The target is a YaeQ family protein from Marinagarivorans, possibly a single domain of it. The site is a stretch of β-strands rich in serine and threonine, with a tryptophan and a tyrosine among them, bordered by acidic loops and a piece of helix. The binder is a 126-residue nanobody, numbered sequentially rather than by an antibody scheme. All structures and binding effects here are computed, and none has been tested experimentally.

Target sequence: MALKSKVYKTSLIVSNTDSHHYNTYDFKVACHPSETEGRMCLRLAAFALFAHENLSFTRGLCATDEPDIWQKDDTGLIERWIDLGWPDEKRIAKACGQASEVIVIAYGRNTAPWWQGLADKTPRFKRLTVIDAGESIIEDLAPLVASSMALTATISDGILWLSNGVDTVEMPLIYLKGA

Starting nanobody: QVQLVESGGGLVQPGGSLRLSCAASGSTFEIIFSGWYRQAPGKQRELVAHIAGNGLTNYADSVKGRFTISRDNAKNTVYLQMNSLKPEDTAVYYCNEVRFRRRPGSRTRGTMEFSWGQGTQVTVSS

A model of the two together, with the target as the first chain:
């Protein structure tokens, strides 16, 4: 029996000096019982990093054929596919066949062994970017979460800072592939 | 807490120039970026220019080619050189700084400091 997702009201101010993107986003984000609040917050950080008016959260962990976040054009073609976690080669290949750009944001202690087993297979994926968000990022982000959140994301020189006005988490963007 | 003090505003004729300064004191936080915003009567505050800690700059389209932002780290001061001024540049100009300090003992946790100056009036009129 599936449990209901908890919905978080979010106001997200984005200031990205690397991409020259400055905007405010107001939305609700759902967090399924199988997803930690820290991982949901990493989805918010990823949203800020790739912010675009056509970027949207998906059903995420509830739908194996969807990424965590995607950007579609007006015709429904997937311009950007963003996965959080440790997708296998088959999933990456499928995403690269469906989207113009594929981004994987890996996190936690699983990243190193996952990447060791995958890295040699990725040169053929021209559309793929892989980011290591850090070993402790989920634990660091979790305390920022509240049922109604006002967050500020600042991106400069390949570093993302996410702040709730009291605490701030620094997330250096470590590219394992691309950028 | 950082204190930001703007100066250099005033009345100038169209086509003239002004140089705004924003002097910072009282903080040891790492500078992420500094910027200038402006607000005309009855309008929302808008971005004019940013300079990141690594020196990269960005400008609003309405001021590109006319305005230059720069920083003197030794003096802890950010400047806005405004050339070829137009009546639509009339506004109160505010400097802004975003700084970060990592919490002792943490590799990723810390405090952001968002600071604004009091503003300096720029009036461009015949």
């Amino acid at each position: 029996m599936a449990l209901k997702s908890k919905v978080y009201k979010t106001s997200l101010i984005v200031s990205n000096t690397d991409s020259h993107h400055y905007n405010t986003y107001d939305f609700k984000v759902a967090c399924h019982p199988s997803e930690t609040e820290g991982r949901m917050c990493l989805r918010l950080a990823a949203f800020a990093l790739f912010a675009h008016e056509n970027l949207s959260f998906t059903r995420g962990l509830c739908a194996t054929d969807e990424p965590d976040i995607w950007q579609k054009d007006d015709t429904g073609l997937i311009e950007r596919w963003i996965d959080l976690g440790w997708p296998d080669e088959k999933r990456i290949a499928k995403a690269c066949g469906q989207a113009s750009e594929v981004i994987v944001i890996a996190y936690g202690r699983n990243t190193a062994p996952w990447w060791q087993g995958l890295a040699d297979k990725t040169p053929r994926f021209k559309r793929l970017t892989v980011i290591d968000a850090g070993e402790s990022i989920i634990e660091d982000l979790a305390p920022l979460v509240a049922s109604s959140m006002a967050l500020t994301a600042t991106i400069s020189d390949g570093i993302l800072w996410l702040s709730n006005g009291v605490d701030t988490v620094e997330m250096p963007l470590i590219y394992l592939k691309g950028a | 807490q950082v204190q930001l003090v703007e100066s250099g505003g005033g009345l100038v004729q169209p086509g003239g120039s002004l140089r705004l300064s924003c002097a910072a004191s009282g903080s040891t936080f790492e500078i992420i970026f500094s910027g200038w915003y402006r607000q005309a009567p009855g309008k929302q505050r808008e971005l004019v220019a940013h300079i990141a800690g690594n020196g990269l700059t960005n400008y609003a389209d309405s001021v590109k080619g006319r305005f230059t932002i720069s920083r003197d780290n030794a003096k802890n001061t950010v400047y806005l050189q405004m050339n070829s001024l137009k009546p639509e540049d009339t506004a109160v100009y505010y400097c802004n700084e975003v700084r970060f300090r990592r919490r002792p003992g943490s590799r990723t946790r810390g405090t952001m400091e968002f600071s604004w100056g009091q503003g300096t009036q720029v009036t461009v009129s015949s």

In the starting model, CDR3 pairs backbone to backbone with the target strand carrying Thr168 and Glu170, while CDR1 and CDR3 side chains gather on the target's Trp161. CDR2 reaches the target's His20, Tyr22 and Asp157. Each variant is built on the best design so far, which I call the template.

As a variant of the template, R103Q+G110E is predicted to be a much weaker binder. In the template, CDR3's Arg103 forms a salt bridge with the target's Asp167, and Gly110 makes a backbone hydrogen bond to Thr168. The variant has no reliable docked arrangement. Removing a positive charge and adding a negative one near acidic residues could be costly, as could crowding the paired strands, but the mutations cannot be separated here.

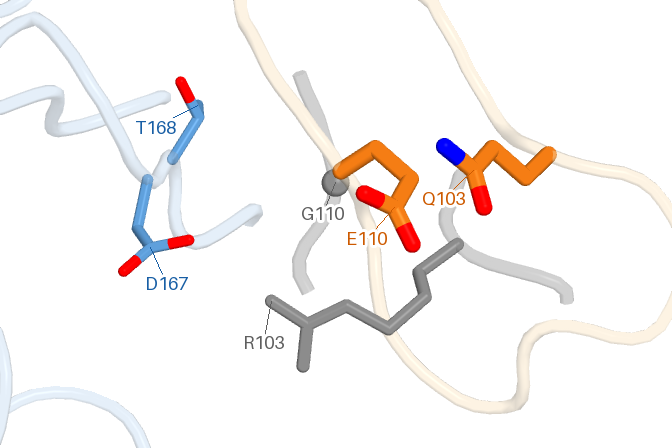
R103Q+G110E laid onto the template's pose near target Asp167 and Thr168, with old side chains gray, new ones orange and target residues blue. Here and below, any dashes link polar atoms that lie close in one sampled model; a bond that most other predictions lack is treated as absent in the text.

Should I32T+F100Y+R109K be adopted, the target is expected to be held far more weakly. The binder's Ile32 and Phe100 both rest on the target's Trp161, while Arg109 lies against Asp140 and pairs with Asp167. The model no longer places the binder with confidence. Added hydroxyls may suit the tryptophan patch poorly, though any of the mutations could be responsible.

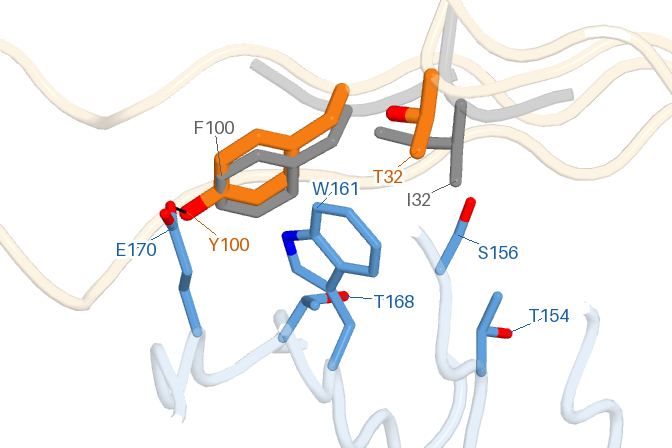
I32T and F100Y beside target Trp161, Thr154 and Glu170.

With F100I alone, the modeled complex is much less stable. CDR3's Phe100 spreads across the target's Trp161, Thr168 and Glu170, whereas the isoleucine variant finds no convincing pose. Both residues are hydrophobic, so I infer that the reach and flat shape of the ring matter.

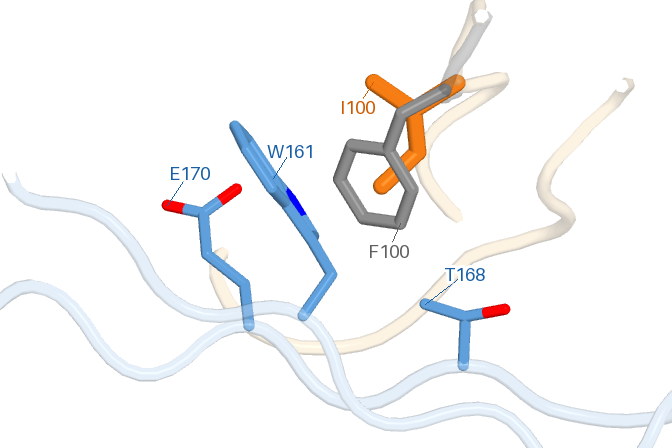
F100I beside target Trp161, Thr168 and Glu170.

G110T+T111A+M112V seems, by prediction, to hurt binding badly. The binder's Gly110 and Met112 both hydrogen-bond through their backbones to the target's Thr168, which Thr111 only grazes, and the methionine also covers Thr154 and Trp161. The variant's placement is uncertain. Threonine may crowd the strand and valine may fall short of the tryptophan, but neither is isolated.

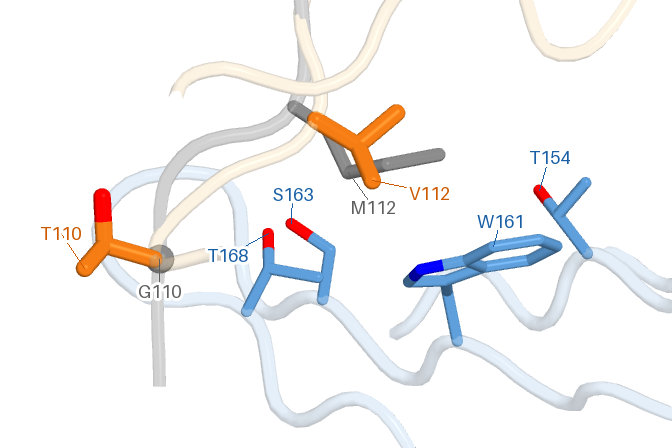
G110T and M112V laid onto the template's pose near target Thr154, Trp161 and Thr168.

Judged against the template, the I32L variant's predicted hold is far looser. Moving a single methyl branch in this CDR1 residue, which sits on the target's Trp161, leaves no trustworthy complex. Isoleucine's particular shape presumably matters, although the contacts do not explain so large an effect.

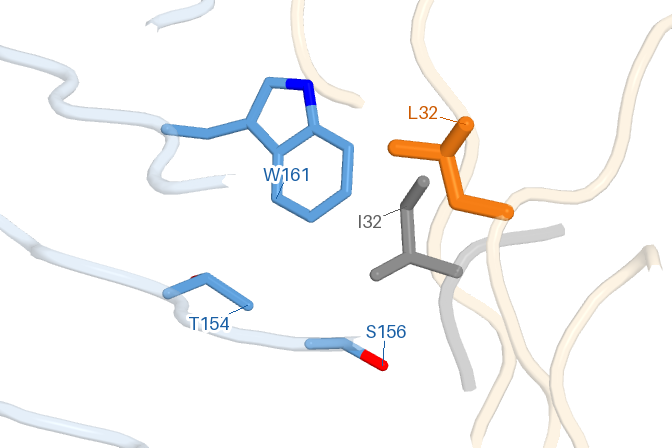
I32L beside target Thr154, Ser156 and Trp161.

F33Y+T108F+M112L is computed to bind about as well as the template. In CDR1, Tyr33 lies on the target's Thr17 and Thr154 just as phenylalanine does. In CDR3, Phe108 gives up threonine's hydrogen bond to Asp140 and leans on Pro172, keeping the backbone bond to Glu170. Leu112 trades Thr154 for Ser163 but retains Trp161 and the backbone bond to Thr168. The preserved strand pairing may explain the tolerance, or gains and losses may cancel. The starting design remains the template.

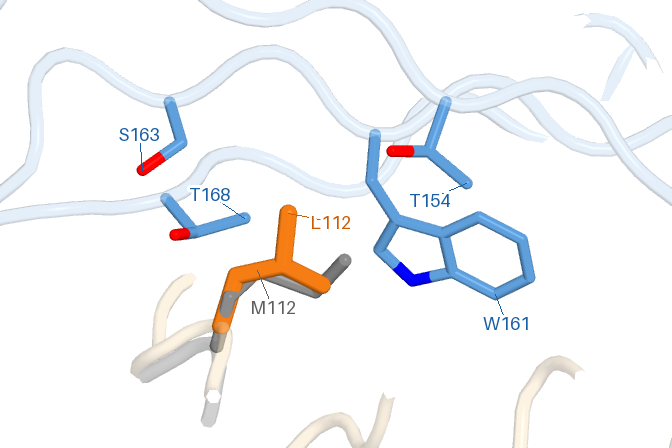
M112L among target Thr154, Trp161, Ser163 and Thr168.

If F114L is adopted, the model has the target held much more weakly. Phe114, late in CDR3, rests on the target's Thr152, and leucine makes no lasting contact. The smaller side chain probably cannot span the gap.

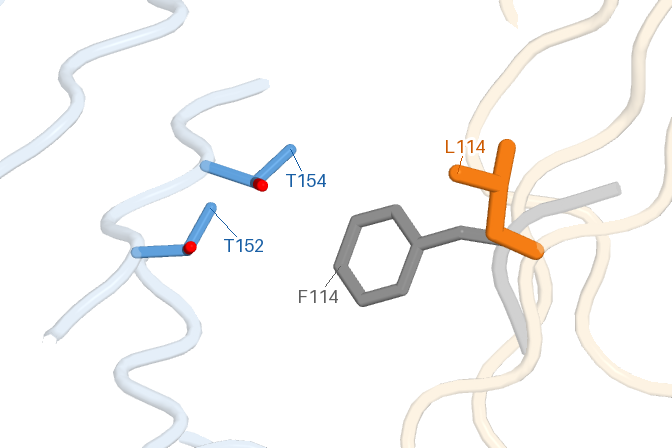
F114L near target Thr152 and Thr154.

Assuming the binder acquires R103H+F114L, the complex is predicted to be far less stable. Leu114 again misses the target's Thr152, and His103, shorter than arginine and mostly uncharged, only brushes Asp167. Since F114L is very damaging alone, this says little about the histidine.

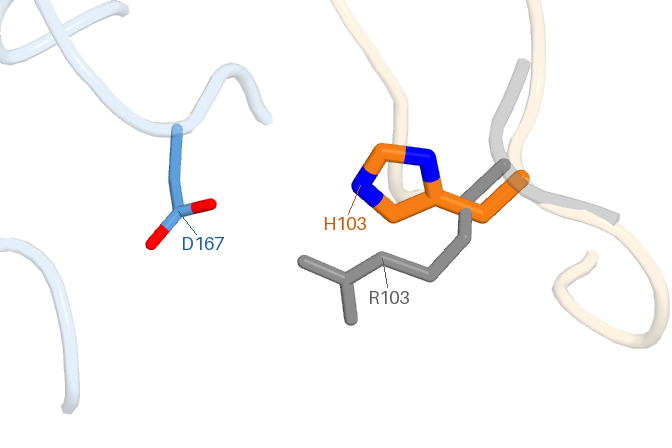
R103H beside target Asp167.

G110I appears in the calculation to hurt binding severely. The binder's Gly110 pairs with the target's Thr168, and with isoleucine there no dependable pose emerges. This isolates the position and suggests that the strands approach too closely for a bulky side chain, or need a backbone conformation that favors glycine.

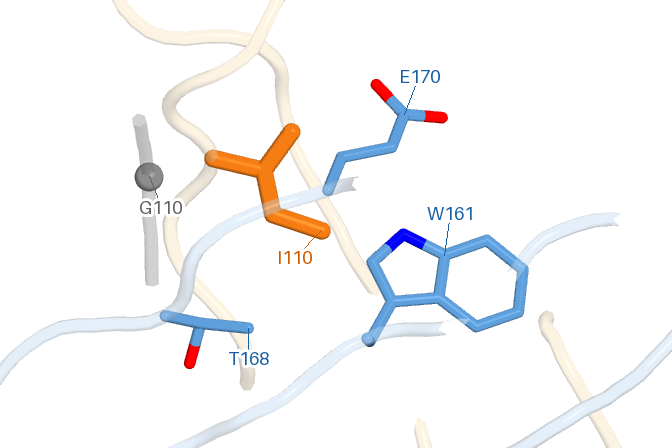
G110I beside target Trp161, Thr168 and Glu170.

Against the template, the G53A variant's modeled grip is firmer. Neither glycine nor alanine at this CDR2 position makes a persistent contact with the target, so the contacts offer no explanation. Alanine may restrict the loop to a useful shape. G53A is carried forward into the template.

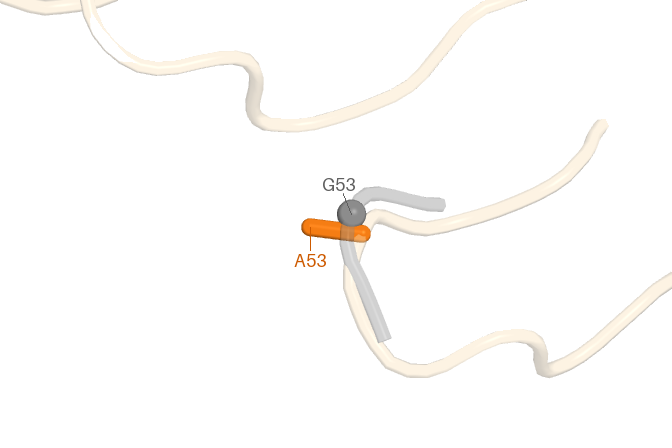
G53A, with no target residue close enough to be drawn.

As a variant of this new template, F33E is predicted to be a much weaker binder. CDR1's Phe33 here covers the target's Ser15, Thr17 and Thr154, while glutamate just skims Thr17. The packing is lost, and a negative charge is probably unwelcome on a surface already rimmed with aspartates.

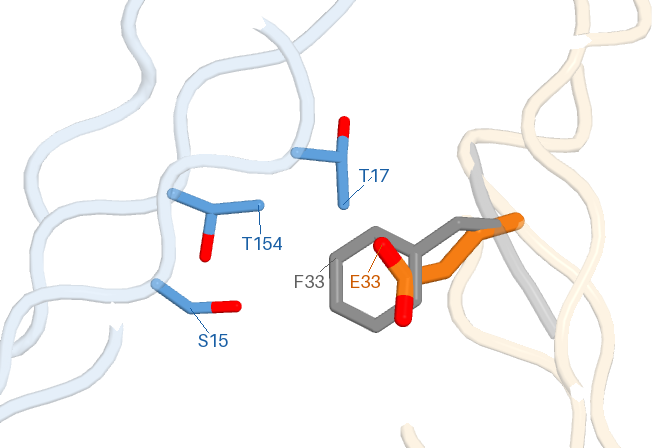
F33E near target Ser15, Thr17 and Thr154.

Should F114Q be adopted, the target is expected to be held more weakly. Like leucine, glutamine fails to keep the binder's contact with the target's Thr152. With both a nonpolar and a polar replacement losing it, the ring's size and shape look important.

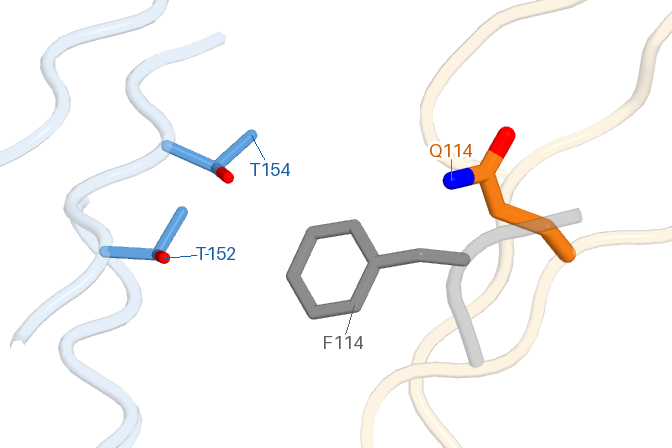
F114Q near target Thr152 and Thr154.

With F100Y+G110S, the computed complex is much less stable. These mutations alter both the binder's ring on the target's Trp161 and its glycine paired with Thr168, and the docking becomes unreliable. The result fits a need for glycine, but tyrosine's hydroxyl could equally be at fault.

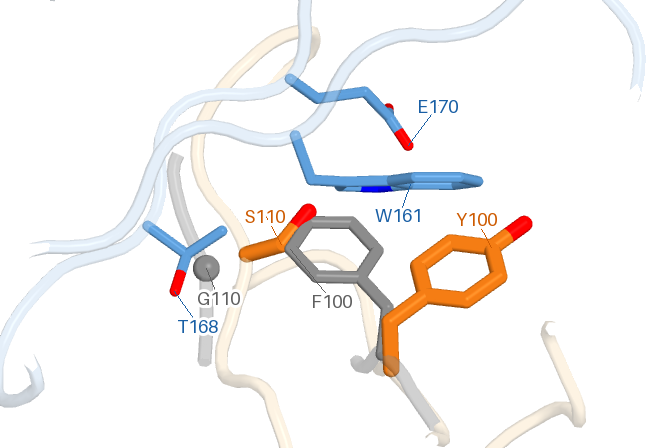
F100Y+G110S beside target Trp161, Thr168 and Glu170.

R102S seems to hurt predicted binding. CDR3's Arg102 forms a salt bridge with the target's Glu170, whereas serine, short and neutral, has no stable partner. The binder still docks, which suggests that this charge pair strengthens the interface without being essential to the pose.

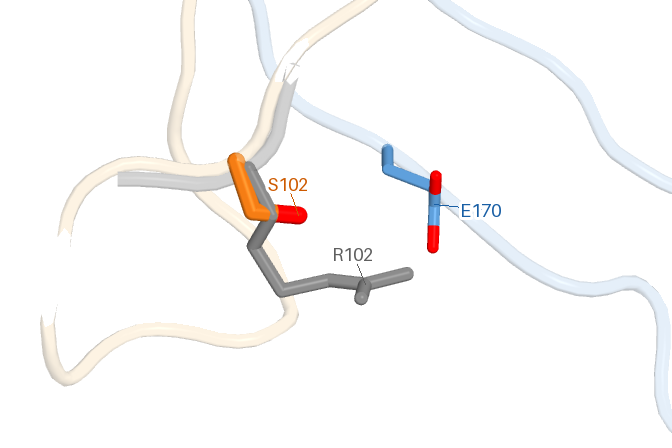
R102S near target Glu170.

Judged against the template, A52T+N54S has a firmer predicted hold. In CDR2, Ala52 only grazes the target's Thr17 and Ser156, whereas Thr52 hydrogen-bonds to Asp157. Ser54 keeps the hydrogen bond that asparagine makes to Asp157 and adds one through the backbone. The backbone of Ala53 now bonds to that aspartate too, and the binder's His50 settles against Thr17. Small hydroxyl side chains and backbone amides make a good cradle for a carboxylate, which probably explains the gain, though the credit belongs to the pair. Both mutations join the template.

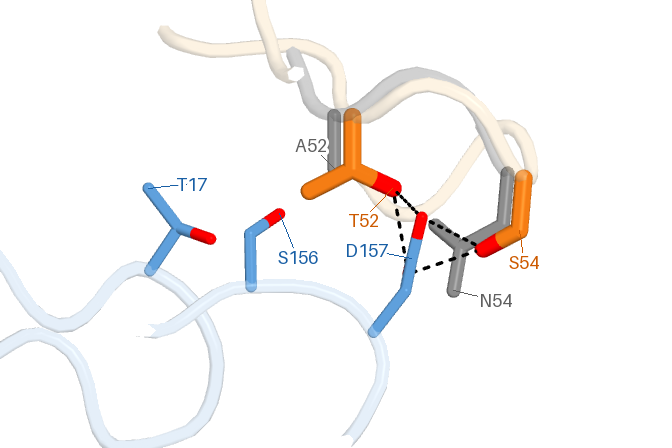
A52T+N54S near target Thr17, Ser156 and Asp157.

Relative to that template, I31L+F33R+R103Y is predicted to be a stronger binder. Position 31 in CDR1 has no regular target contact before or after. Arg33 replaces phenylalanine's packing on the target's Thr17 and Thr154 with hydrogen bonds to Ser15 and Thr17, and CDR3's Tyr103 exchanges the salt bridge to Asp167 for a hydrogen bond. CDR2 adjusts as well: Thr52 and Asn58 now lie against the target's Thr17, which His50 leaves, and Leu56 meets Asp18. A long, positive hydrogen-bond donor plausibly suits this hydroxyl-rich patch where glutamate does not, but no mutation here is tested alone. All three are kept.

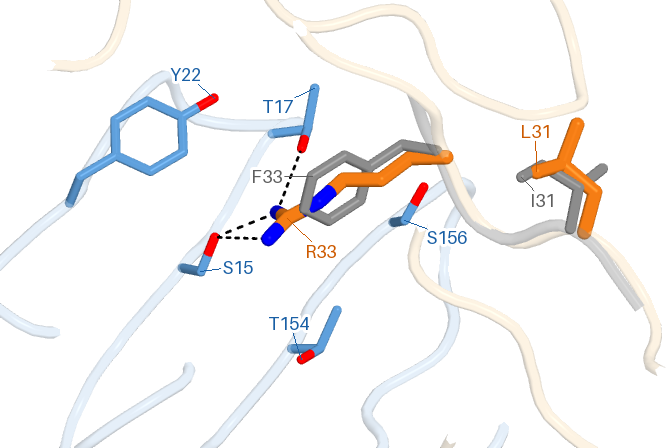
F33R and I31L with target Ser15, Thr17, Tyr22, Thr154 and Ser156.

This variant is the best of the run, differing from the start by I31L+F33R+A52T+G53A+N54S+R103Y. Its interface is modeled with confidence, and it is predicted to bind far better than the starting nanobody.

Final nanobody: QVQLVESGGGLVQPGGSLRLSCAASGSTFELIRSGWYRQAPGKQRELVAHITASGLTNYADSVKGRFTISRDNAKNTVYLQMNSLKPEDTAVYYCNEVRFRRYPGSRTRGTMEFSWGQGTQVTVSS

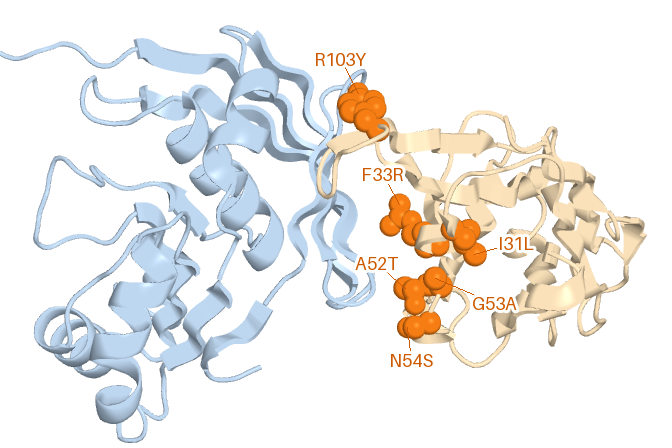
The final complex, with the target pale blue, the binder pale orange and the side chains that differ from the start as orange spheres.

The predictions favor a binder that keeps its CDR3 paired with the target's Thr168 and Glu170, with glycine at binder position 110. Around the target's Trp161 they favor closely fitted hydrophobic side chains: Ile32, Phe100 and methionine, or possibly leucine, at 112. The binder's Phe114 should stay on the target's Thr152, and Arg102 opposite Glu170. The binder's Leu47, His50 and Asn58, which meet the target's Tyr22 and His20, are present throughout but never varied.

The predicted gains come around the polar rim, from designs with Thr52, Ala53 and Ser54 cradling the target's Asp157, Arg33 bonding to Ser15 and Thr17, and Tyr103 bonding to Asp167. The models argue against glutamate at binder position 33, added bulk at 110, and loss of the ring at 100 or 114. Even a conservative swap such as leucine for Ile32 is best avoided.